User: Which surface of the target does this 64-residue minibinder cover?

The target is large ribosomal subunit protein bL17: MGRKLGRSSAQRNALRRTLITQLIEKERIETTEAKAKFVRADAEKLITLAKRGLSARENEPEATATARAVHARRLIAARLNDPEVVKKLFDTIAPRYDKRAGGYTRILKLGRRLGDAAEMVLLEMVEE

The starting binder is: MDRLIRLIRAAARYKRNPTPENRAAFRRALREAGLDPDEWADRIYEQVKAMSEEEIEEQIRDLQ

Folding the sequences together gives this model.
């Protein structure tokens, strides 16, 4: 499937990066169900990582907390295409879910587009 | 209750009983979910119409 269709792991990773970045930036994207499921998993991992970097400030000395937050930010920046989106993840998204233990995204089924078998979905960030 | 669950329930109610009151409730649920009714109402209604009651309940469970 992949090689016959001209798609490489680098191309799949670039698509994945773009979609994750768009989800965090726009908080709601329309995509295929298959793409939504893998983007969802990666996006939620990044949210959890940002939350852990932020929580270090409450539980560790200032220098250690800063180092852990910088490390988390560096790991997240490696997975996203846009530094402003990394900033949003730390400043807005992760604090929003401080009291939530997971499940930061939702999938709403939109039905199939014409002619192809692909299920379309709305992938969005949950409000709480 | 989750805003998407409210939306799906309102759409299902409108599907089962297409009154002006239920249409207004469905469009209100769209706005509460952050979806412009003029952009989204037809598409979401058509999806819910195509779903069985079992499929609707499954989507609600998945949103919980």
């Amino acid at each position: 499937m992949g090689r016959k269709l001209g798609r490489s792991s680098a191309q799949r990773n670039a698509l994945r990066r773009t979609l994750i970045t768009q989800l965090i930036e726009k908080e709601r994207i329309e995509t295929t169900e298959a793409k939504a499921k893998f983007v969802r998993a990666d996006a939620e991992k990044l949210i959890t990582l940002a939350k852990r970097g932020l929580s270090a400030r409450e539980n560790e000395p200032e220098a250690t907390a800063t180092a852990r937050a910088v490390h988390a930010r560096r790991l997240i920046a490696a997975r996203l295409n846009d530094p402003e989106v990394v900033k949003k993840l730390f400043d807005t998204i992760a604090p929003r879910y401080d009291k939530r233990a997971g499940g930061y995204t939702r999938i709403l089924k939109l039905g199939r587009r014409l002619g192809d078998a692909a299920e379309m979905v709305l992938l969005e960030m949950v409000e709480e | 209750m989750d805003r998407l669950i409210r939306l799906i329930r309102a759409a299902a109610r409108y599907k089962r009983n297409p009154t002006p009151e239920n249409r207004a409730a469905f469009r209100r649920a769209l706005r509460e979910a952050g979806l412009d009714p003029d952009e989204w109402a037809d598409r979401i209604y058509e999806q819910v119409k195509a779903m069985s009651e079992e499929e609707i309940e499954e989507q609600i469970r998945d949103l919980q």

Reply: It covers a set of strands where the target's hydrophobic L108, L110 and L122 lie among charged residues, including R28, E30 and R106. Binder helices 1, 3 and 4 supply most of the contacts. All structures and outcomes here are computed rather than measured, so real binding may differ.

User: Taking the best design so far as the template each time, how does binding shift, if at all, with I44M?

Reply: It shifts sharply upward in the prediction, and this variant becomes the template. In helix 3, I44 only grazes the target's L108 and L110, whereas M44 rests against L108 and forms a backbone-to-backbone hydrogen bond with L110. Flexible, unbranched methionine may let the helix settle closer. Elsewhere, binder L4 gains target L122, while binder I8, G34 and L35 lose contacts.

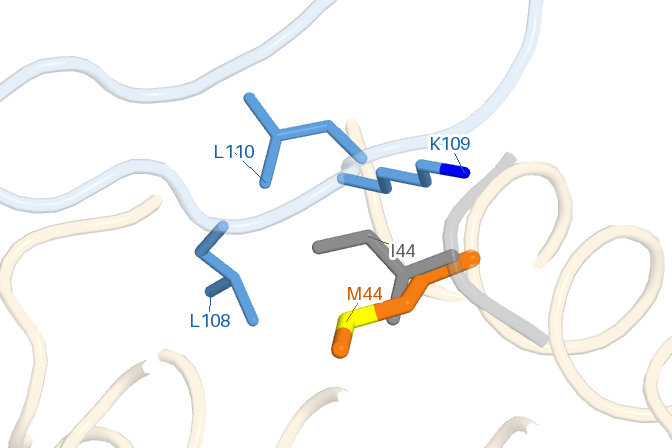
I44M near target L108, K109 and L110, with the old side chain gray, the new one orange and target residues blue. The close-ups each come from a single predicted structure, whose polar contacts are dashed; the text goes by what most predictions agree on, which may be fewer bonds.

User: Does Q47L raise, lower or preserve binding?

Reply: It lowers predicted binding. This helix 3 position trades contact with target G111 for L110, and the binder shifts, separating its L4 from target L122 and its W40 from target M120. Those losses may outweigh the contacts gained.

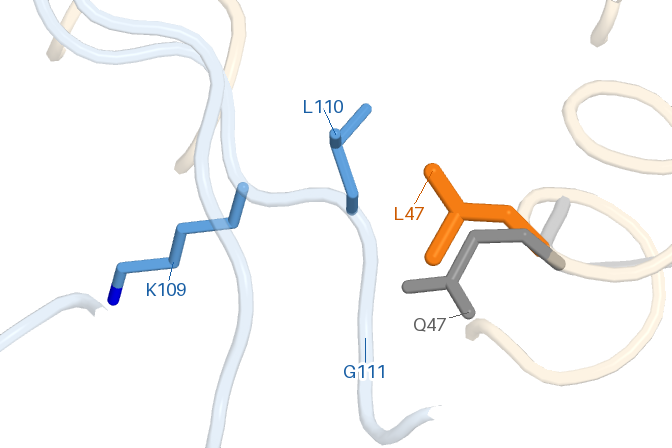
Q47L beside target K109, L110 and G111, with the old binder overlaid on the new pose.

User: What's the likely effect of D2E?

Reply: A large predicted loss in binding. D2, in the binder's opening loop, forms a salt bridge with target R106. E2 finds no lasting partner, and binder L4 also loses R106. Since the charge is unchanged, aspartate's shorter reach seems to matter.

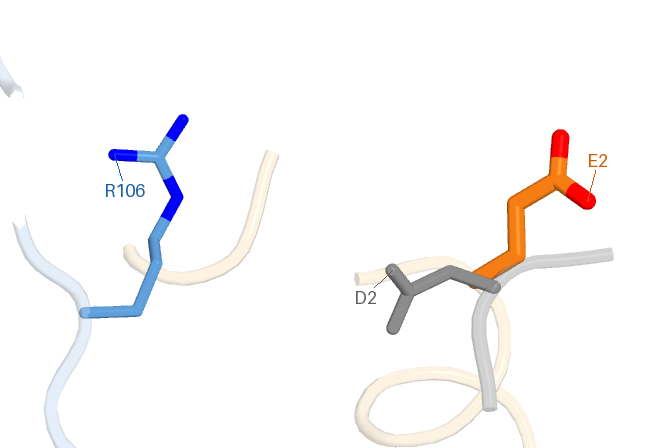
D2E with target R106.

User: Is the variant with E39K, R43K, Q47H and L63A a better binder than the template?

Reply: No, it's predicted to be far poorer. In the template, E39 sits near the like-charged target E30, R43 and Q47 touch target R113 and G111, and L63 in helix 4 lies against target R106 and L108. The variant cannot be placed reliably. Shrinking L63 may remove useful packing, but no single mutation can be blamed.

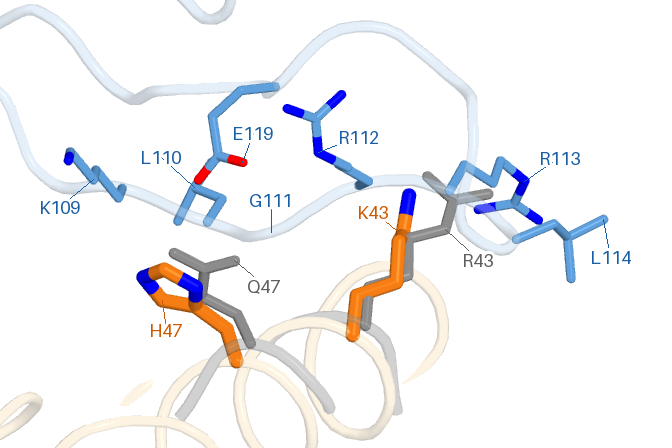
R43K and Q47H along target residues K109 to L114.

User: How does binding shift with M44Q?

Reply: Downward, by prediction. Q44 touches target L110 but lacks methionine's contact with L108 and the backbone hydrogen bond. A polar amide probably suits these two leucines less well.

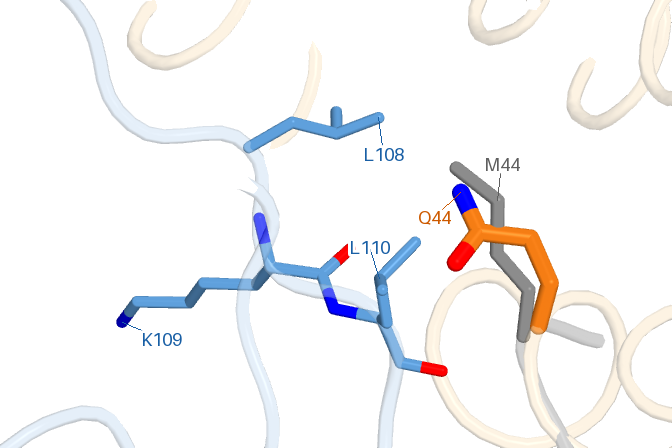
M44Q beside target L108, K109 and L110.

User: Indicate whether L4F raises, lowers or preserves binding.

Reply: It lowers expected binding greatly. L4 in helix 1 nestles among target R106, L108 and L122, and with phenylalanine no dependable binding arrangement emerges. The rigid ring may be too bulky for that space.

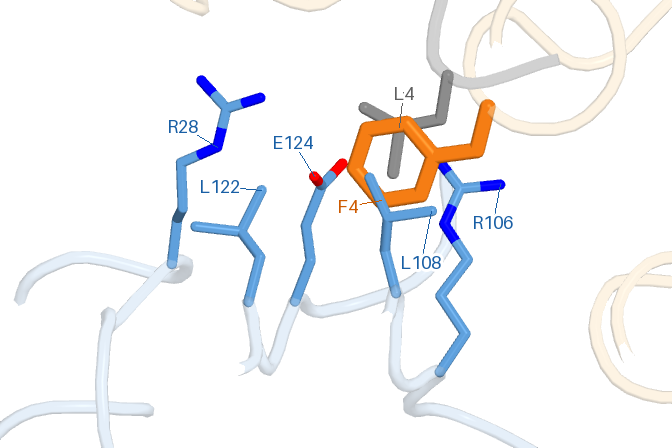
L4F among target R28, R106, L108, L122 and E124.

User: What's the likely effect of R3F, L4I, L35V and R43Y together?

Reply: A large loss in modelled binding. The template's R3 forms salt bridges with target E124 and E127, its loop residue L35 touches target E30 and L110, and L4 and R43 also sit at the interface. The variant's placement is uncertain, so losing those bridges is only one possible cause.

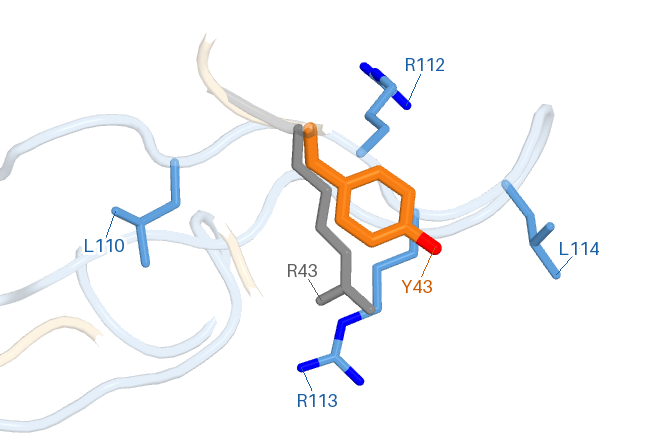
R43Y near target L110, R112, R113 and L114.

User: Do L4F, L35T, R43L and L63N make a better binder?

Reply: No, a far poorer one is predicted, with no trustworthy pose. Three interface leucines change, along with the arginine touching target R113. L4F is damaging alone and could be enough, which leaves the others' effects unknown.

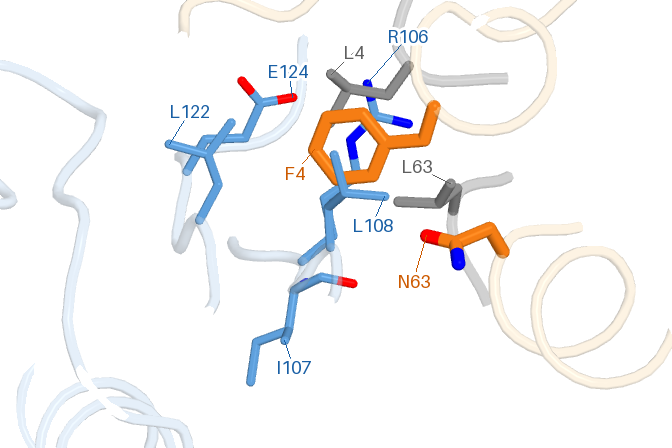
L4F and L63N with target R106, I107, L108, L122 and E124.

User: Which way, if any, does R43Q shift binding?

Reply: Predicted binding shifts upward, and R43Q joins I44M in the template. This helix 3 side chain moves from target R113 to R112. A neutral amide plausibly sits more comfortably beside those arginines than another positive charge does.

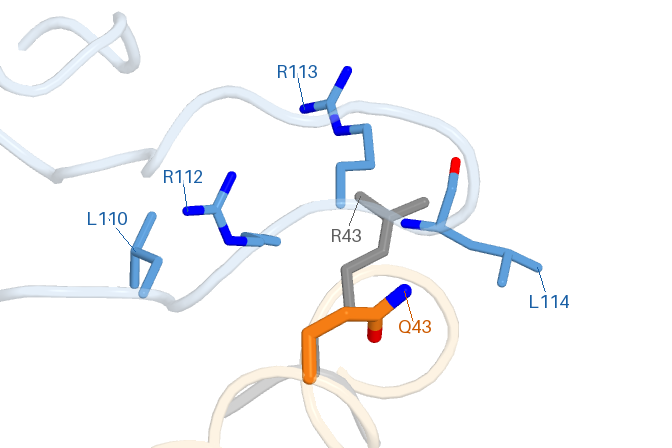
R43Q near target L110, R112, R113 and L114.

User: Does combining I8V, W40R, M44F and Q47N raise, lower or preserve binding?

Reply: It raises computed binding, and all four enter the template. W40's hydrogen bond to target E30 and its broad packing give way to a salt bridge from R40 to E30. F44 covers target L108 and L110, where M44 in the previous template covers only L108. N47 keeps a hydrogen bond to the backbone of target K109 but loses the one to G111, which binder Q43 now supplies. V8 merely brushes target L108. Charge pairing and wider leucine coverage may both help, but the credit belongs to the set.

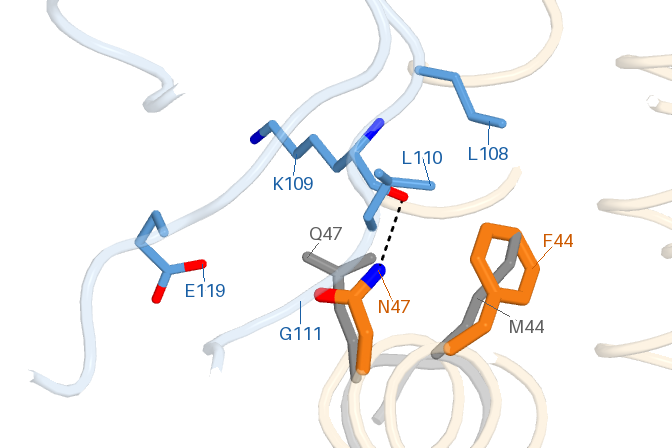
Q47N and M44F along target L108 to G111.

User: What's the likely effect of R3V, F44Y, N47Q and Q64Y?

Reply: A loss in predicted binding. V3 gives up the salt bridges to target E124 and E127, terminal Y64 loses a faint contact with target R100, and binder L63 leaves target L108. Y44 and Q47 still lie along the strand, so the missing bridges are a plausible, unproven cause.

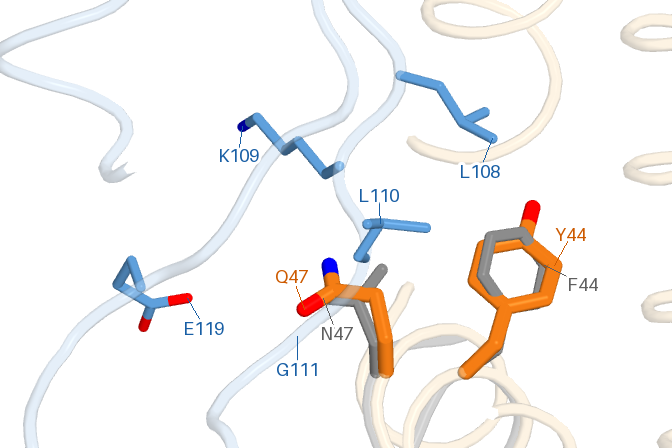
N47Q and F44Y along target L108 to G111.

User: Is the L63W variant a better binder than the template?

Reply: No, it's expected to be poorer. W63 still touches target R106 and L108 and adds I107, exchanging a hydrogen bond with R106 for one with the I107 backbone. However, binder Q59 loses its own bond to I107 and its contact with L108, suggesting that the large ring crowds out a useful neighbour.

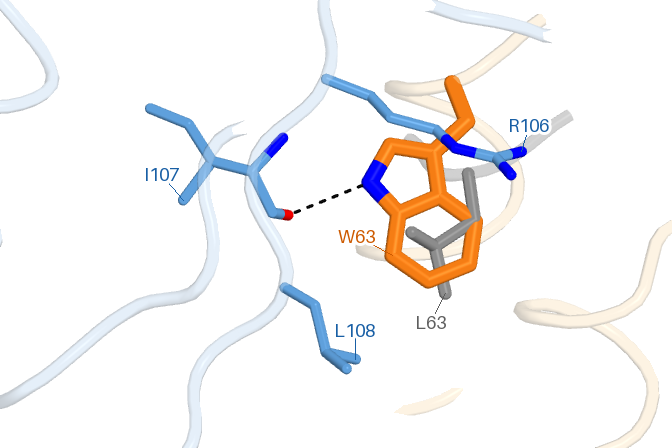
L63W against target R106, I107 and L108.

User: How does binding shift with L7K, Q43S, F44Y and L63K?

Reply: Steeply downward in the prediction. The template's L7, F44 and L63 all border target L108, and Q43 bonds to the backbone of target G111. Two lysines near a hydrophobic patch may be costly, but the variant has no reliable placement to confirm that.

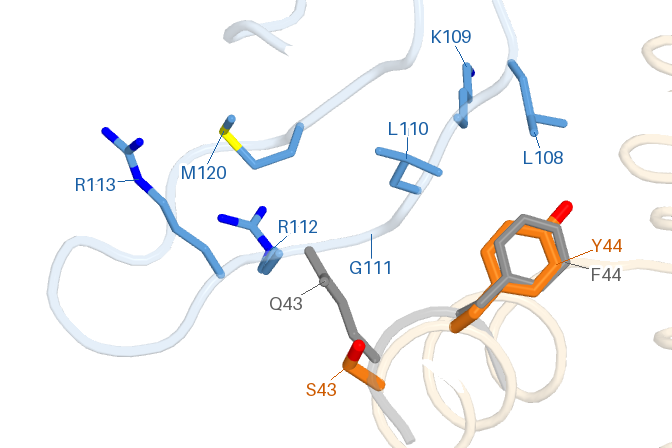
Q43S and F44Y overlaid on the template's pose, near target L108 to R113.

User: Do L4W, R40D, Q43L and N47M together raise, lower or preserve binding?

Reply: They lower predicted binding severely and leave the pose unresolved. Judging from the template, W4 may overfill the space by target L122, D40 may repel target E30, and L43 and M47 lack amides for bonding to the target's backbone. These effects cannot be separated.

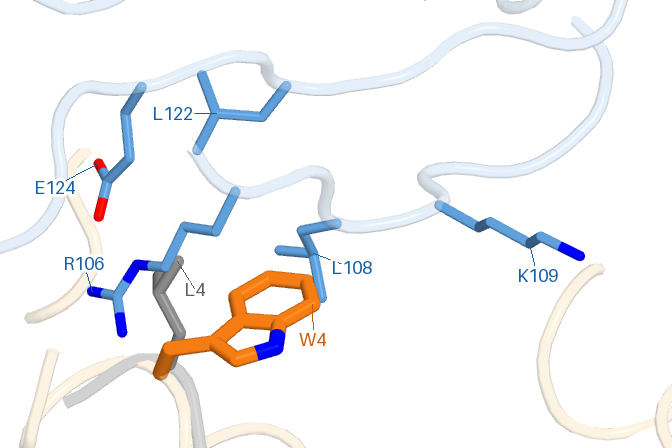
L4W overlaid on the template's pose, near target R106, L108, L122 and E124.

User: What's the likely effect of R13A?

Reply: No real change is predicted, so the template keeps R13. Neither side chain at this helix 1 position engages the target consistently.

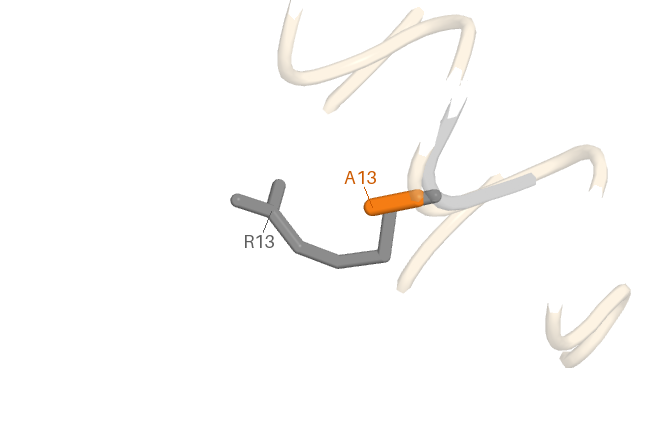
R13A, with no target residue close enough to draw.

User: Does Y45L make a better binder?

Reply: No, the two are predicted to be on par, and Y45 stays. Although it follows F44 in helix 3, neither tyrosine nor leucine here makes lasting contact with the target.

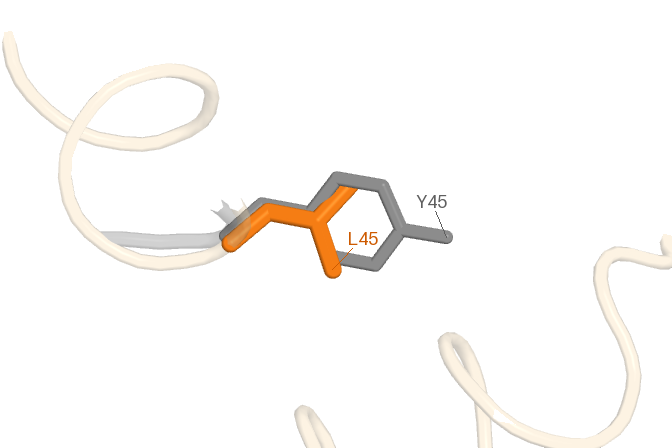
Y45L, with no target residue within drawing range.

User: How does binding shift, if at all, with N47L?

Reply: It doesn't shift appreciably in the prediction, so N47 stays. Leucine loses the hydrogen bond to the backbone of target K109 but lies against K109, L110 and G111, which may compensate. Unlike Q47L in the earlier template, it brings no change of pose.

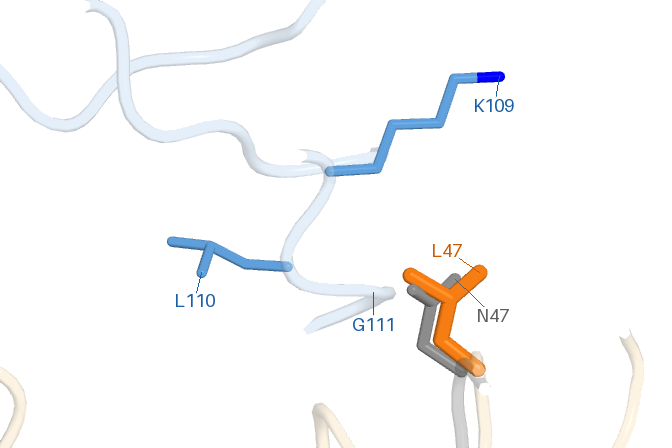
N47L beside target K109, L110 and G111.

User: Which design is best overall?

Reply: The one carrying I8V, W40R, R43Q, I44F and Q47N relative to the start. It has a confidently modelled interface and is predicted to bind far better than the starting design.

Its sequence is: MDRLIRLVRAAARYKRNPTPENRAAFRRALREAGLDPDERADQFYENVKAMSEEEIEEQIRDLQ

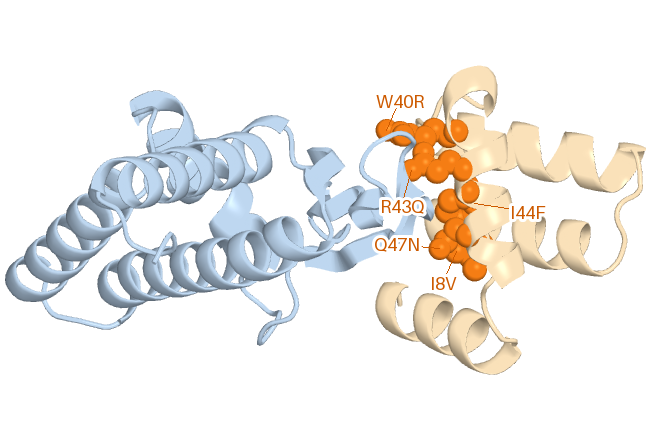
The final complex, with the target pale blue, the binder pale orange and side chains that differ from the start as orange spheres.

User: What does this target want from a binder?

Reply: The predictions favor a hydrophobic centre, with binder L4 and L63 against target R106 and L108, and methionine or phenylalanine at binder position 44 by target L108 and L110. Around it, the best design pairs charges: binder D2 with target R106, binder R3 with target E124 and E127, and binder R40 with target E30. The binder's amides Q43, N47 and Q59 hydrogen-bond to the target's backbone between I107 and G111, although leucine can serve about as well at 47 in this design.

The predictions argue against aromatic bulk at binder positions 4 and 63, a longer acid at 2, glutamine at 44, and arginine at 43 beside the target's own arginines.